The target is 2-polyprenyl-3-methyl-5-hydroxy-6-metoxy-1,4-benzoquinol methylase from Cyclonatronum, possibly a single domain of it.

Target sequence: MPLFLRNRDTHTAELMDSADCNPVLLNNTYRHFTHINRMLSGWELLFHRYIAPRCTDDNKVYTLLDIGFGGGDIPLHMRELAFKYGIKLQITAIDTDPRALLYVNTTFRNTGISFQCISEADLVKEGETYDFVISNHLIHHLEGPEVTSLLTNAKKLANEMVLFSDLCRSDIAWFLFNGLTLFSFRDSFIRYDGLTSIRRSYTVDELQQLVPEGYRVEATIPFRLLVTHMNP

Starting minibinder sequence: GDDDELRRPIRRLARAQLRAAIAQALARILAGGISIEKLEFIREQLRYWYRVVKELMGDDHDEDLDDAYEDIIDIVEDAIRRLR

Computed backbone of the complex, before any changes:
């Protein structure tokens, strides 16, 4: 249990979320996050361990939903991994922030990814389902009832599996990131928003109390957590 | 240059503060009765973090920060030895 970060910060917004933020700093932040997430989020390992083994039919087009796509780095990474593994994967990525949709539509071309500005609740109302439902760094933005609602909906949307990855609140992680970013990544929001995200993140114990029946929460390296649900 | 000379004492202080903060966090964890398995997991996380940071920084890595990471890992190694 962290003592420095005993309670979640629920009051501080990330600088990159401001409508007024400096666009050069925002673009640099997205570029750094693409690199950082490729190395720190562990989605290649998660794809290898959880997604690829369930894609055993070479003739089937599997479906994946990414919730909270932001700058688009995770769905693009999933597309690359699917290609690397020889898996036919149709990717839908949703976000409720129209700025995320604008960014990906102006930044990327011919991705083959269906980016939409819509909520996961709306997809449930439409009767949509996907083989895999994933998310990265979304949970720490949400309060308890919102987390429970999101995961309830994710379970309804998933035919095979739900995989949500996020930061795990840790004093050690905060001090490590503080030390790293004191003299690095200064041309971006990485330091301020990264430290804010750590303060806002849940612990495993806290999140275990919020997840619906059938979900598992576990600590993962480095200083992260993984929320999973497998359909029988 | 002159900016580097002025910044060197600041970097050393920041490294010392990083070590002290993490040593205090580890002391609190040990006082709470952590298992050796959980402490070994913390060591794995620190080693992984350091590897990734070195790759992320490439040619821009900071020797004072590298030294701080090695000192932090040594603190965890000492704690593991005491629990065995």
């Amino acid at each position: 249990m962290p003592l420095f970060l005993r309670n979640r910060d629920t009051h501080t917004a990330e600088l990159m979320d401001s409508a007024d933020c400096n666009p050069v700093l925002l673009n640099n932040t997205y570029r750094h996050f693409t690199h950082i997430n490729r190395m720190l989020s562990g989605w290649e390992l998660l794809f290898h361990r959880y997604i690829a083994p369930r894609c055993t039919d070479d003739n089937k087009v599997y479906t994946l939903l990414d919730i909270g796509f932001g700058g688009g780095d995770i769905p693009l990474h999933m597309r690359e991994l699917a290609f690397k593994y020889g898996i036919k994967l149709q990717i839908t990525a949703i976000d409720t922030d129209p700025r995320a949709l604008l960014y990906v539509n102006t930044t990327f071309r011919n991705t083959g990814i269906s980016f939409q500005c819509i909520s996961e609740a709306d997809l449930v109302k439409e009767g949509e389902t996907y083989d895999f439902v994933i998310s990265n760094h979304l949970i720490h933005h949400l309060e308890g009832p919102e987390v429970t609602s999101l995961l309830t909906n994710a379970k309804k949307l998933a035919n095979e599996m739900v995989l949500f990855s996020d930061l795990c609140r840790s004093d050690i992680a905060w001090f490590l990131f503080n030390g790293l970013t004191l003299f690095s990544f200064r041309d971006s929001f990485i330091r301020y928003d990264g430290l804010t995200s750590i303060r806002r993140s849940y612990t495993v114990d806290e999140l275990q109390q919020l997840v619906p029946e059938g979900y598992r929460v576990e600590a993962t390296i480095p200083f992260r957590l993984l929320v999973t649900h497998m359909n029988p | 240059g002159d900016d580097d000379e002025l910044r060197r004492p600041i970097r050393r202080l920041a490294r010392a503060q990083l070590r002290a903060a993490i040593a205090q966090a580890l002391a609190r964890i040990l006082a709470g009765g952590i298992s050796i398995e959980k402490l070994e997991f913390i060591r794995e996380q620190l080693r992984y973090w350091y590897r990734v940071v070195k790759e992320l920084m490439g040619d821009d890595h900071d020797e004072d920060l590298d030294d701080a990471y090695e000192d932090i890992i040594d603190i965890v190694e000492d704690a593991i030895r005491r629990l065995r």

All structures and effects described here are computed, and none rests on a binding measurement.

The first design changes the binder's Tyr69 to Phe in helix 3, where the tyrosine lies against target Leu176. The change is predicted to be harmless, and the starting sequence remains the reference, the best design so far. Phe69 keeps the contact, which suggests that the hydroxyl contributes little.

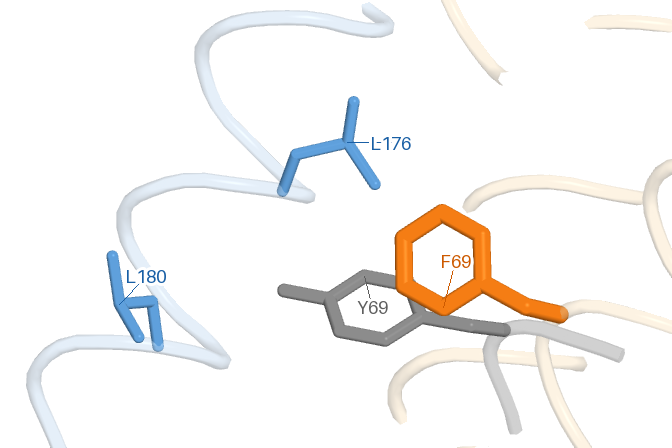
Tyr69 to Phe near target Leu176 and Leu180, with the old side chain gray, the new one orange and target residues blue. Dashes in these pictures mark polar contacts in a single prediction; the discussion ignores those that don't recur across predictions.

In binder helix 2, Gln45 touches target Ile221 and Phe223 and hydrogen-bonds to the Phe223 backbone. With Gln45 to Tyr, predicted affinity falls sharply. The binder has no reliable placement, perhaps because a bulky ring cannot fit against this loop and preserve the bond.

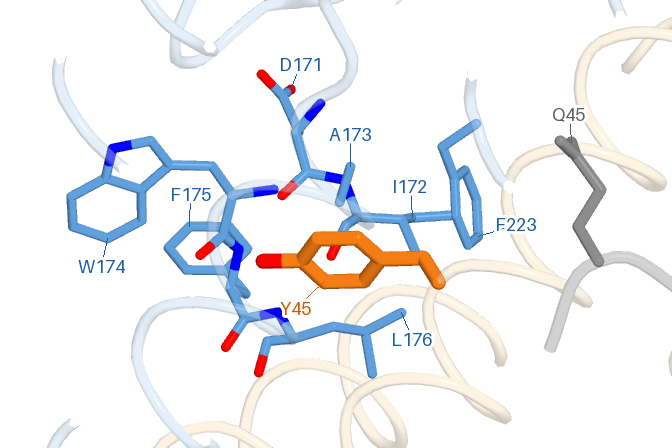
Gln45 to Tyr, laid onto the reference pose, with target residues Asp171 through Leu176 and Phe223.

Next comes Leu18 to Met, at a position in binder helix 1 that rests on target Phe175. The modelled interface improves, and this design becomes the reference. Met18 lies against target Gly179, while the binder's Arg15 gains a hydrogen bond to that glycine's backbone and Ile22 reaches target Ile172. Flexible, unbranched methionine may let the helix settle more snugly.

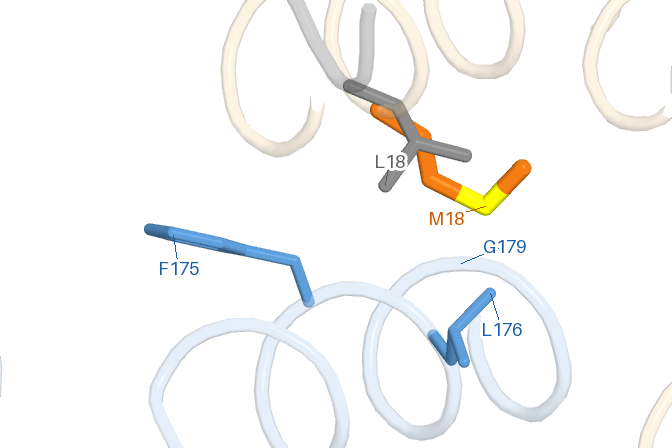
Leu18 to Met beside target Phe175, Leu176 and Gly179.

One design pairs Ala14 to Val with Tyr48 to Phe. The binder's alanine touches target Phe183, and its tyrosine touches Ile221 and Pro222. Predicted affinity holds steady, so neither change is kept. Val14 meets target Leu182 instead and Phe48 keeps both partners, suggesting that the ring does most of the work at position 48.

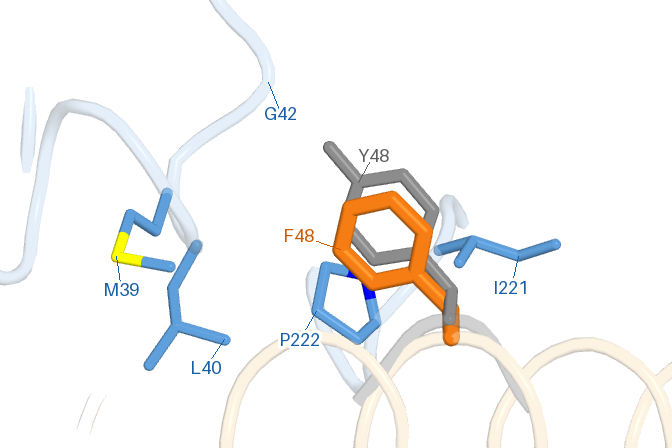
Tyr48 to Phe among target Met39, Leu40, Gly42, Ile221 and Pro222.

Ala21 to Ile and Leu56 to Met replace binder residues that sit on target Phe175 and on His35 and Met39, respectively. Together they are predicted to be very harmful. Both keep their partners and Met56 adds target Ile36, but the binder's Ala14, Arg15 and Ile22 each lose a contact. Isoleucine may be nudging helix 1 away, though this design cannot separate the two changes.

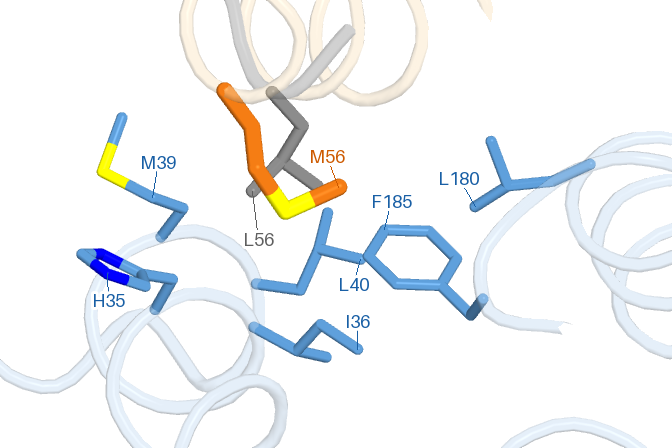
Leu56 to Met with target His35, Ile36, Met39, Leu40, Leu180 and Phe185.

In binder helix 2, Glu44 only grazes target Ile221, while Leu46 rests on Phe223. On changing Glu44 to Phe and Leu46 to Gln, the modelled interface deteriorates badly. The binder adopts another pose, with Phe44 on the target's Leu45 and His48 and Gln46 lacking a stable partner. Either the new exposed ring or the loss of a hydrophobic leucine could be responsible.

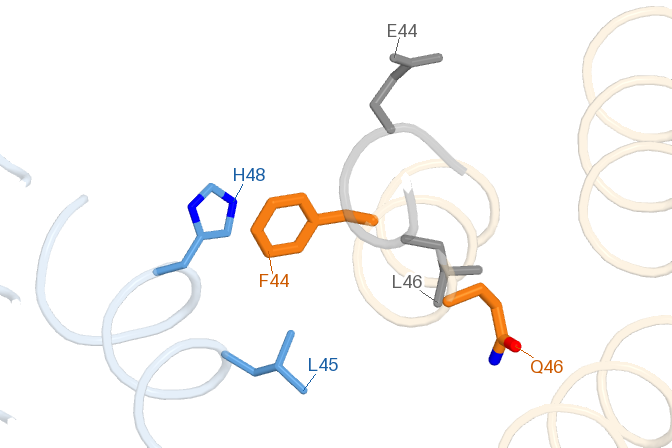
Glu44 to Phe and Leu46 to Gln, with the old binder laid onto the new pose by target Leu45 and His48.

The binder's Trp49, also in helix 2, nestles among target Leu176, Leu180 and Phe223. Changing Trp49 to Phe lowers predicted affinity. Phe49 touches Leu40, Leu176, Pro222 and Phe223 but misses Leu180, so the smaller ring probably fills this hydrophobic site less completely.

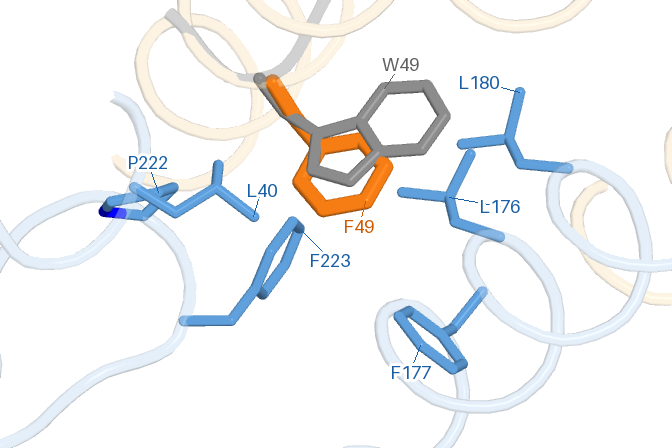
Trp49 to Phe among target Leu40, Leu176, Phe177, Leu180, Pro222 and Phe223.

Gln45 to Ser shortens the binder side chain that touches target Ile221 and bonds to the Phe223 backbone. This is predicted to be harmful. Serine retains the bond and touches Pro222 and Phe223, but loses Ile221. Glutamine's length seems to matter along with its polarity.

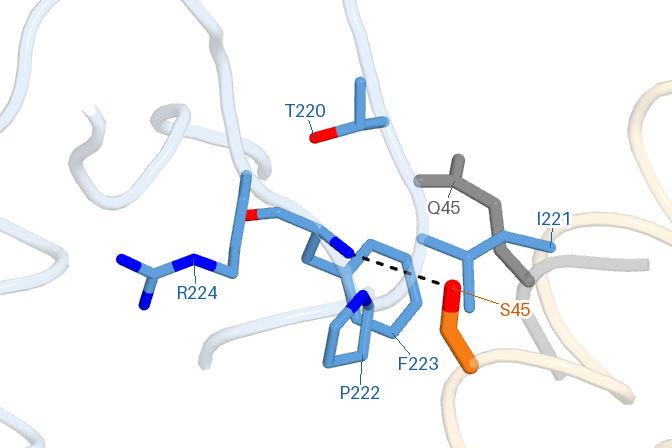
Gln45 to Ser along target Thr220, Ile221, Pro222, Phe223 and Arg224.

Trp49 to Arg swaps out the binder's ring between target Leu176, Leu180 and Phe223. Predicted affinity falls steeply. No dependable pose emerges, plausibly because burying a charge among hydrophobic side chains is costly.

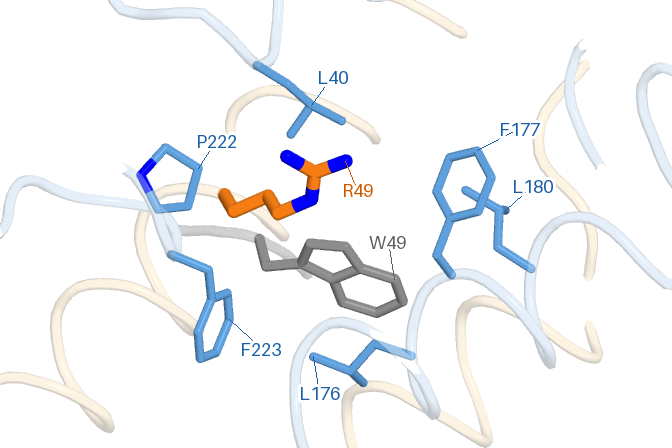
Trp49 to Arg, laid onto the reference pose, among target Leu40, Leu176, Phe177, Leu180, Pro222 and Phe223.

Early in binder helix 1, Arg11 leans on target Phe183. With Arg11 to Trp, the modelled interface deteriorates. Tryptophan still touches Phe183, but the binder's Arg15 loses its bond to target Gly179, hinting that the large ring disturbs the neighbouring helical turn.

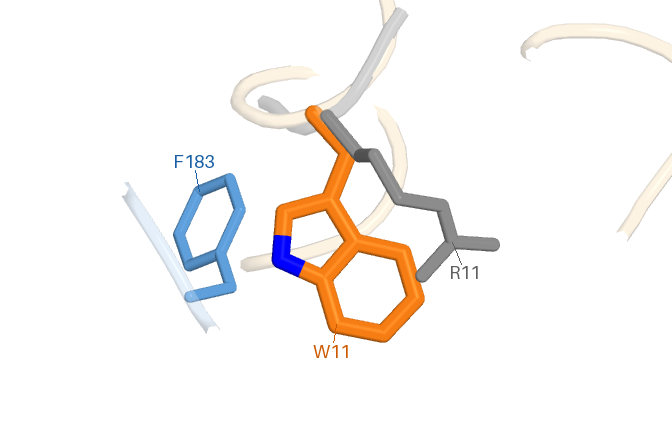
Arg11 to Trp beside target Phe183.

Ile22 to Met alters a helix 1 residue of the binder that contacts target Ile172, Phe175 and Leu176. The change is predicted to be severely harmful. The binder's position becomes uncertain; this patch may depend on isoleucine's compact, branched shape more than on hydrophobicity alone.

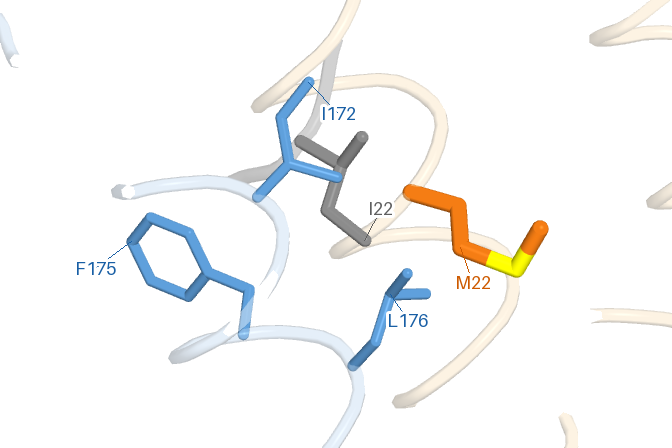
Ile22 to Met with target Ile172, Phe175 and Leu176.

The following design changes Ile10 to Phe, where the binder's isoleucine touches target Phe183. Predicted affinity stays about level, and the reference stands. The new ring only brushes Phe183, so its extra surface apparently goes unused.

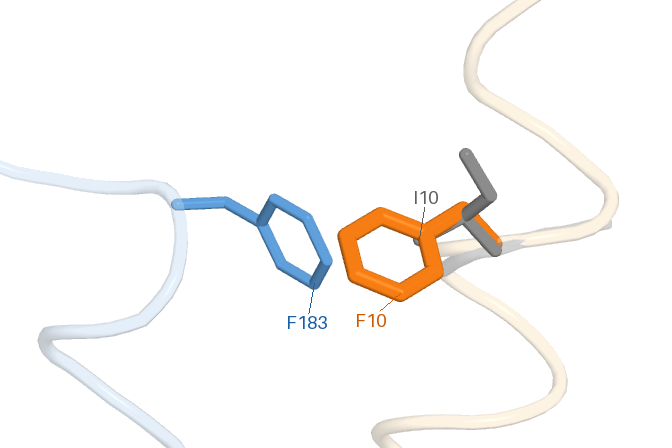
Ile10 to Phe beside target Phe183.

Arg11 to Trp returns alongside Ile22 to Leu, replacing the binder residues on target Phe183 and on the Ile172, Phe175 and Leu176 patch. Predicted affinity falls a long way. Arg15's bond is again lost, and Leu22 reaches only Ile172. Since Trp11 alone costs less, leucine probably adds to the loss by branching in a different place from isoleucine.

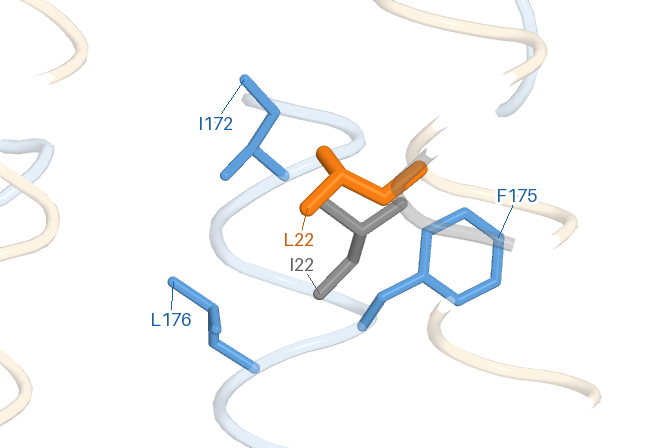
Ile22 to Leu with target Ile172, Phe175 and Leu176.

Ile10 to Ala and Arg11 to Gln shrink two binder side chains that touch target Phe183. The pair is predicted to be harmless, though it is not carried forward. Both new residues still meet Phe183, implying that this edge needs neither bulk at position 10 nor charge at position 11.

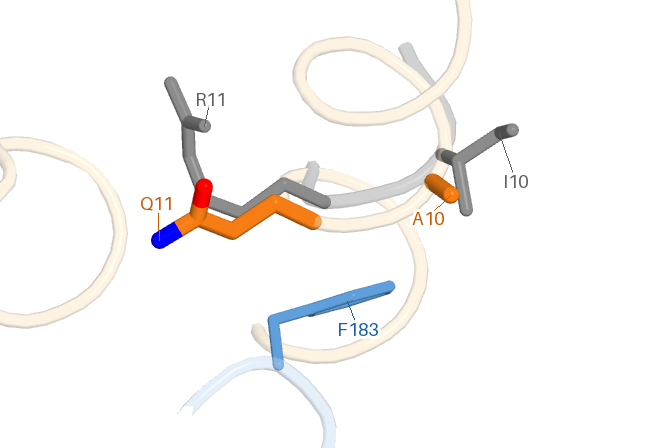
Ile10 to Ala and Arg11 to Gln beside target Phe183.

Ala21 to Ile is now made alone, where the binder's alanine faces target Phe175. The modelled interface deteriorates greatly. The binder takes a different pose, with Ile21 on target Ile221 and Pro222. There seems to be little room against Phe175, and this change could by itself explain the earlier result with Met56.

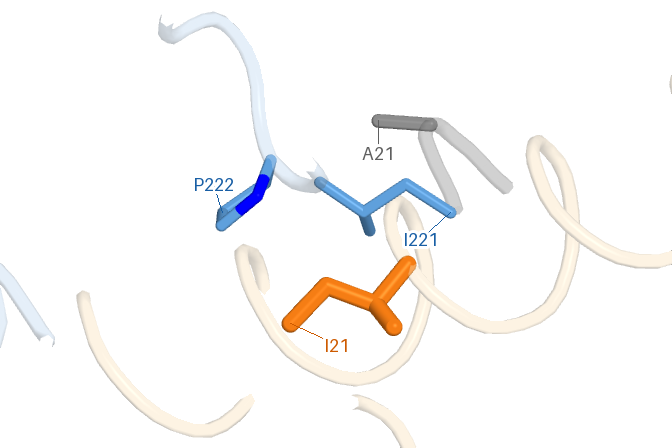
Ala21 to Ile, with the old binder laid onto the new pose by target Ile221 and Pro222.

Ala25 to Ile in binder helix 1 comes with Met57 to Lys in helix 2. The alanine hardly reaches target Asp171 and Ile172, and the methionine skims Leu180 and Ser184. Predicted affinity rises, making this design the reference. Ile25 packs against target Asp171 and Phe175, and Lys57 hydrogen-bonds to Ser184, although Met18 leaves Gly179. Filling a gap and adding a polar partner may both help, but neither is tested alone.

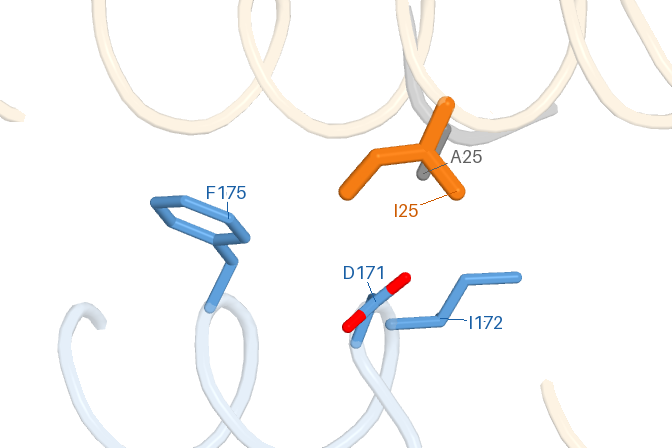
Ala25 to Ile with target Asp171, Ile172 and Phe175.

The binder's Leu26 covers target Ile172, while its Tyr48 lies on Ile221 and Pro222 and here bonds to the Met39 backbone. Leu26 to Ala with Tyr48 to Arg is predicted to be highly harmful. The complex has no trustworthy pose. Hydrophobic packing is probably lost on both helices, in shares that cannot be told apart.

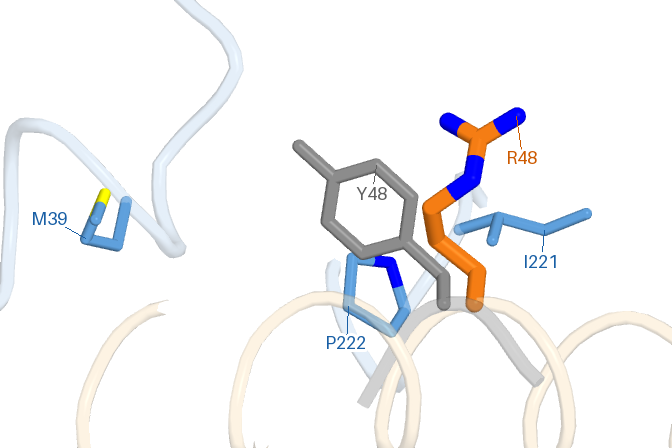
Tyr48 to Arg with target Met39, Ile221 and Pro222.

Leu46 to Trp enlarges a binder residue that in this reference lightly touches target Ile172, Leu176 and Phe223. Predicted affinity falls heavily. Trp46 presses on Ile172 and Leu176, the pose shifts, and the binder's Ala14, Arg15 and Ile22 lose contacts. The ring likely acts as a wedge that displaces helix 1.

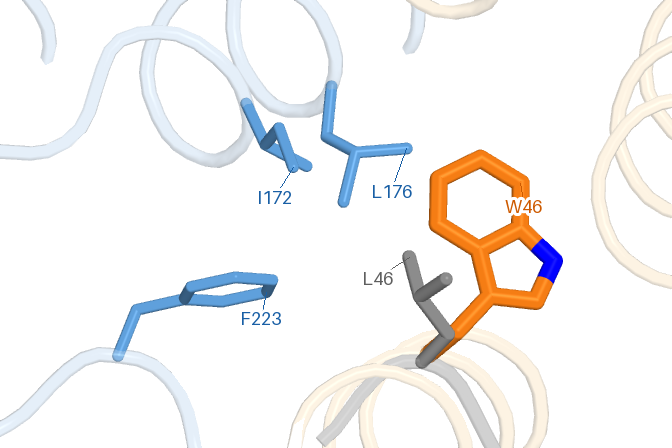
Leu46 to Trp with target Ile172, Leu176 and Phe223.

The best design overall carries Leu18 to Met, Ala25 to Ile and Met57 to Lys. Its interface is confidently modelled, and its predicted affinity is far above that of the start.

Final sequence: GDDDELRRPIRRLARAQMRAAIAQILARILAGGISIEKLEFIREQLRYWYRVVKELKGDDHDEDLDDAYEDIIDIVEDAIRRLR

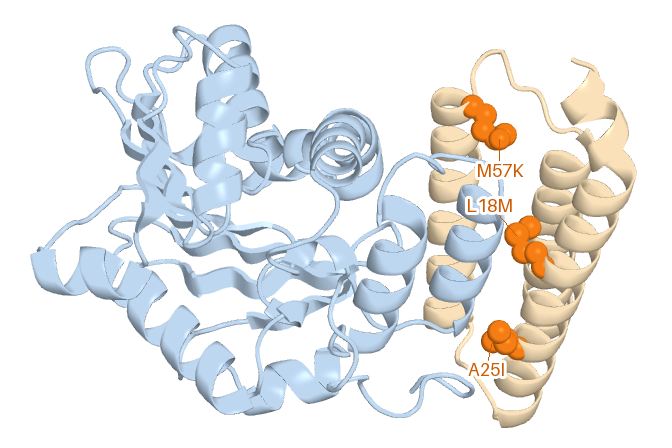
The final complex, with the target pale blue, the binder pale orange and side chains that differ from the start as orange spheres.

The predictions favor a binder that lays two helices closely over a mostly hydrophobic surface. On helix 1, they favor isoleucine at 22 against target Ile172, Phe175 and Leu176, small alanine at 21 and methionine at 18. Leu26 covers target Ile172, and Arg15 bonds to the Gly179 backbone. On helix 2, they favor tryptophan at 49 in the site lined by target Leu176, Leu180 and Phe223, glutamine at 45 to bond with the Phe223 backbone, leucine at 46, and an aromatic ring at 48 over Ile221 and Pro222. Ile25 and Lys57 are favored as a pair, reaching target Phe175 and Ser184.

Binder positions 10 and 69 appear tolerant of the changes tried, as does 11 short of tryptophan. The predictions argue against extra bulk at 21, 45 and 46, a smaller ring or a charge at 49, and even similarly sized hydrophobic replacements for Ile22.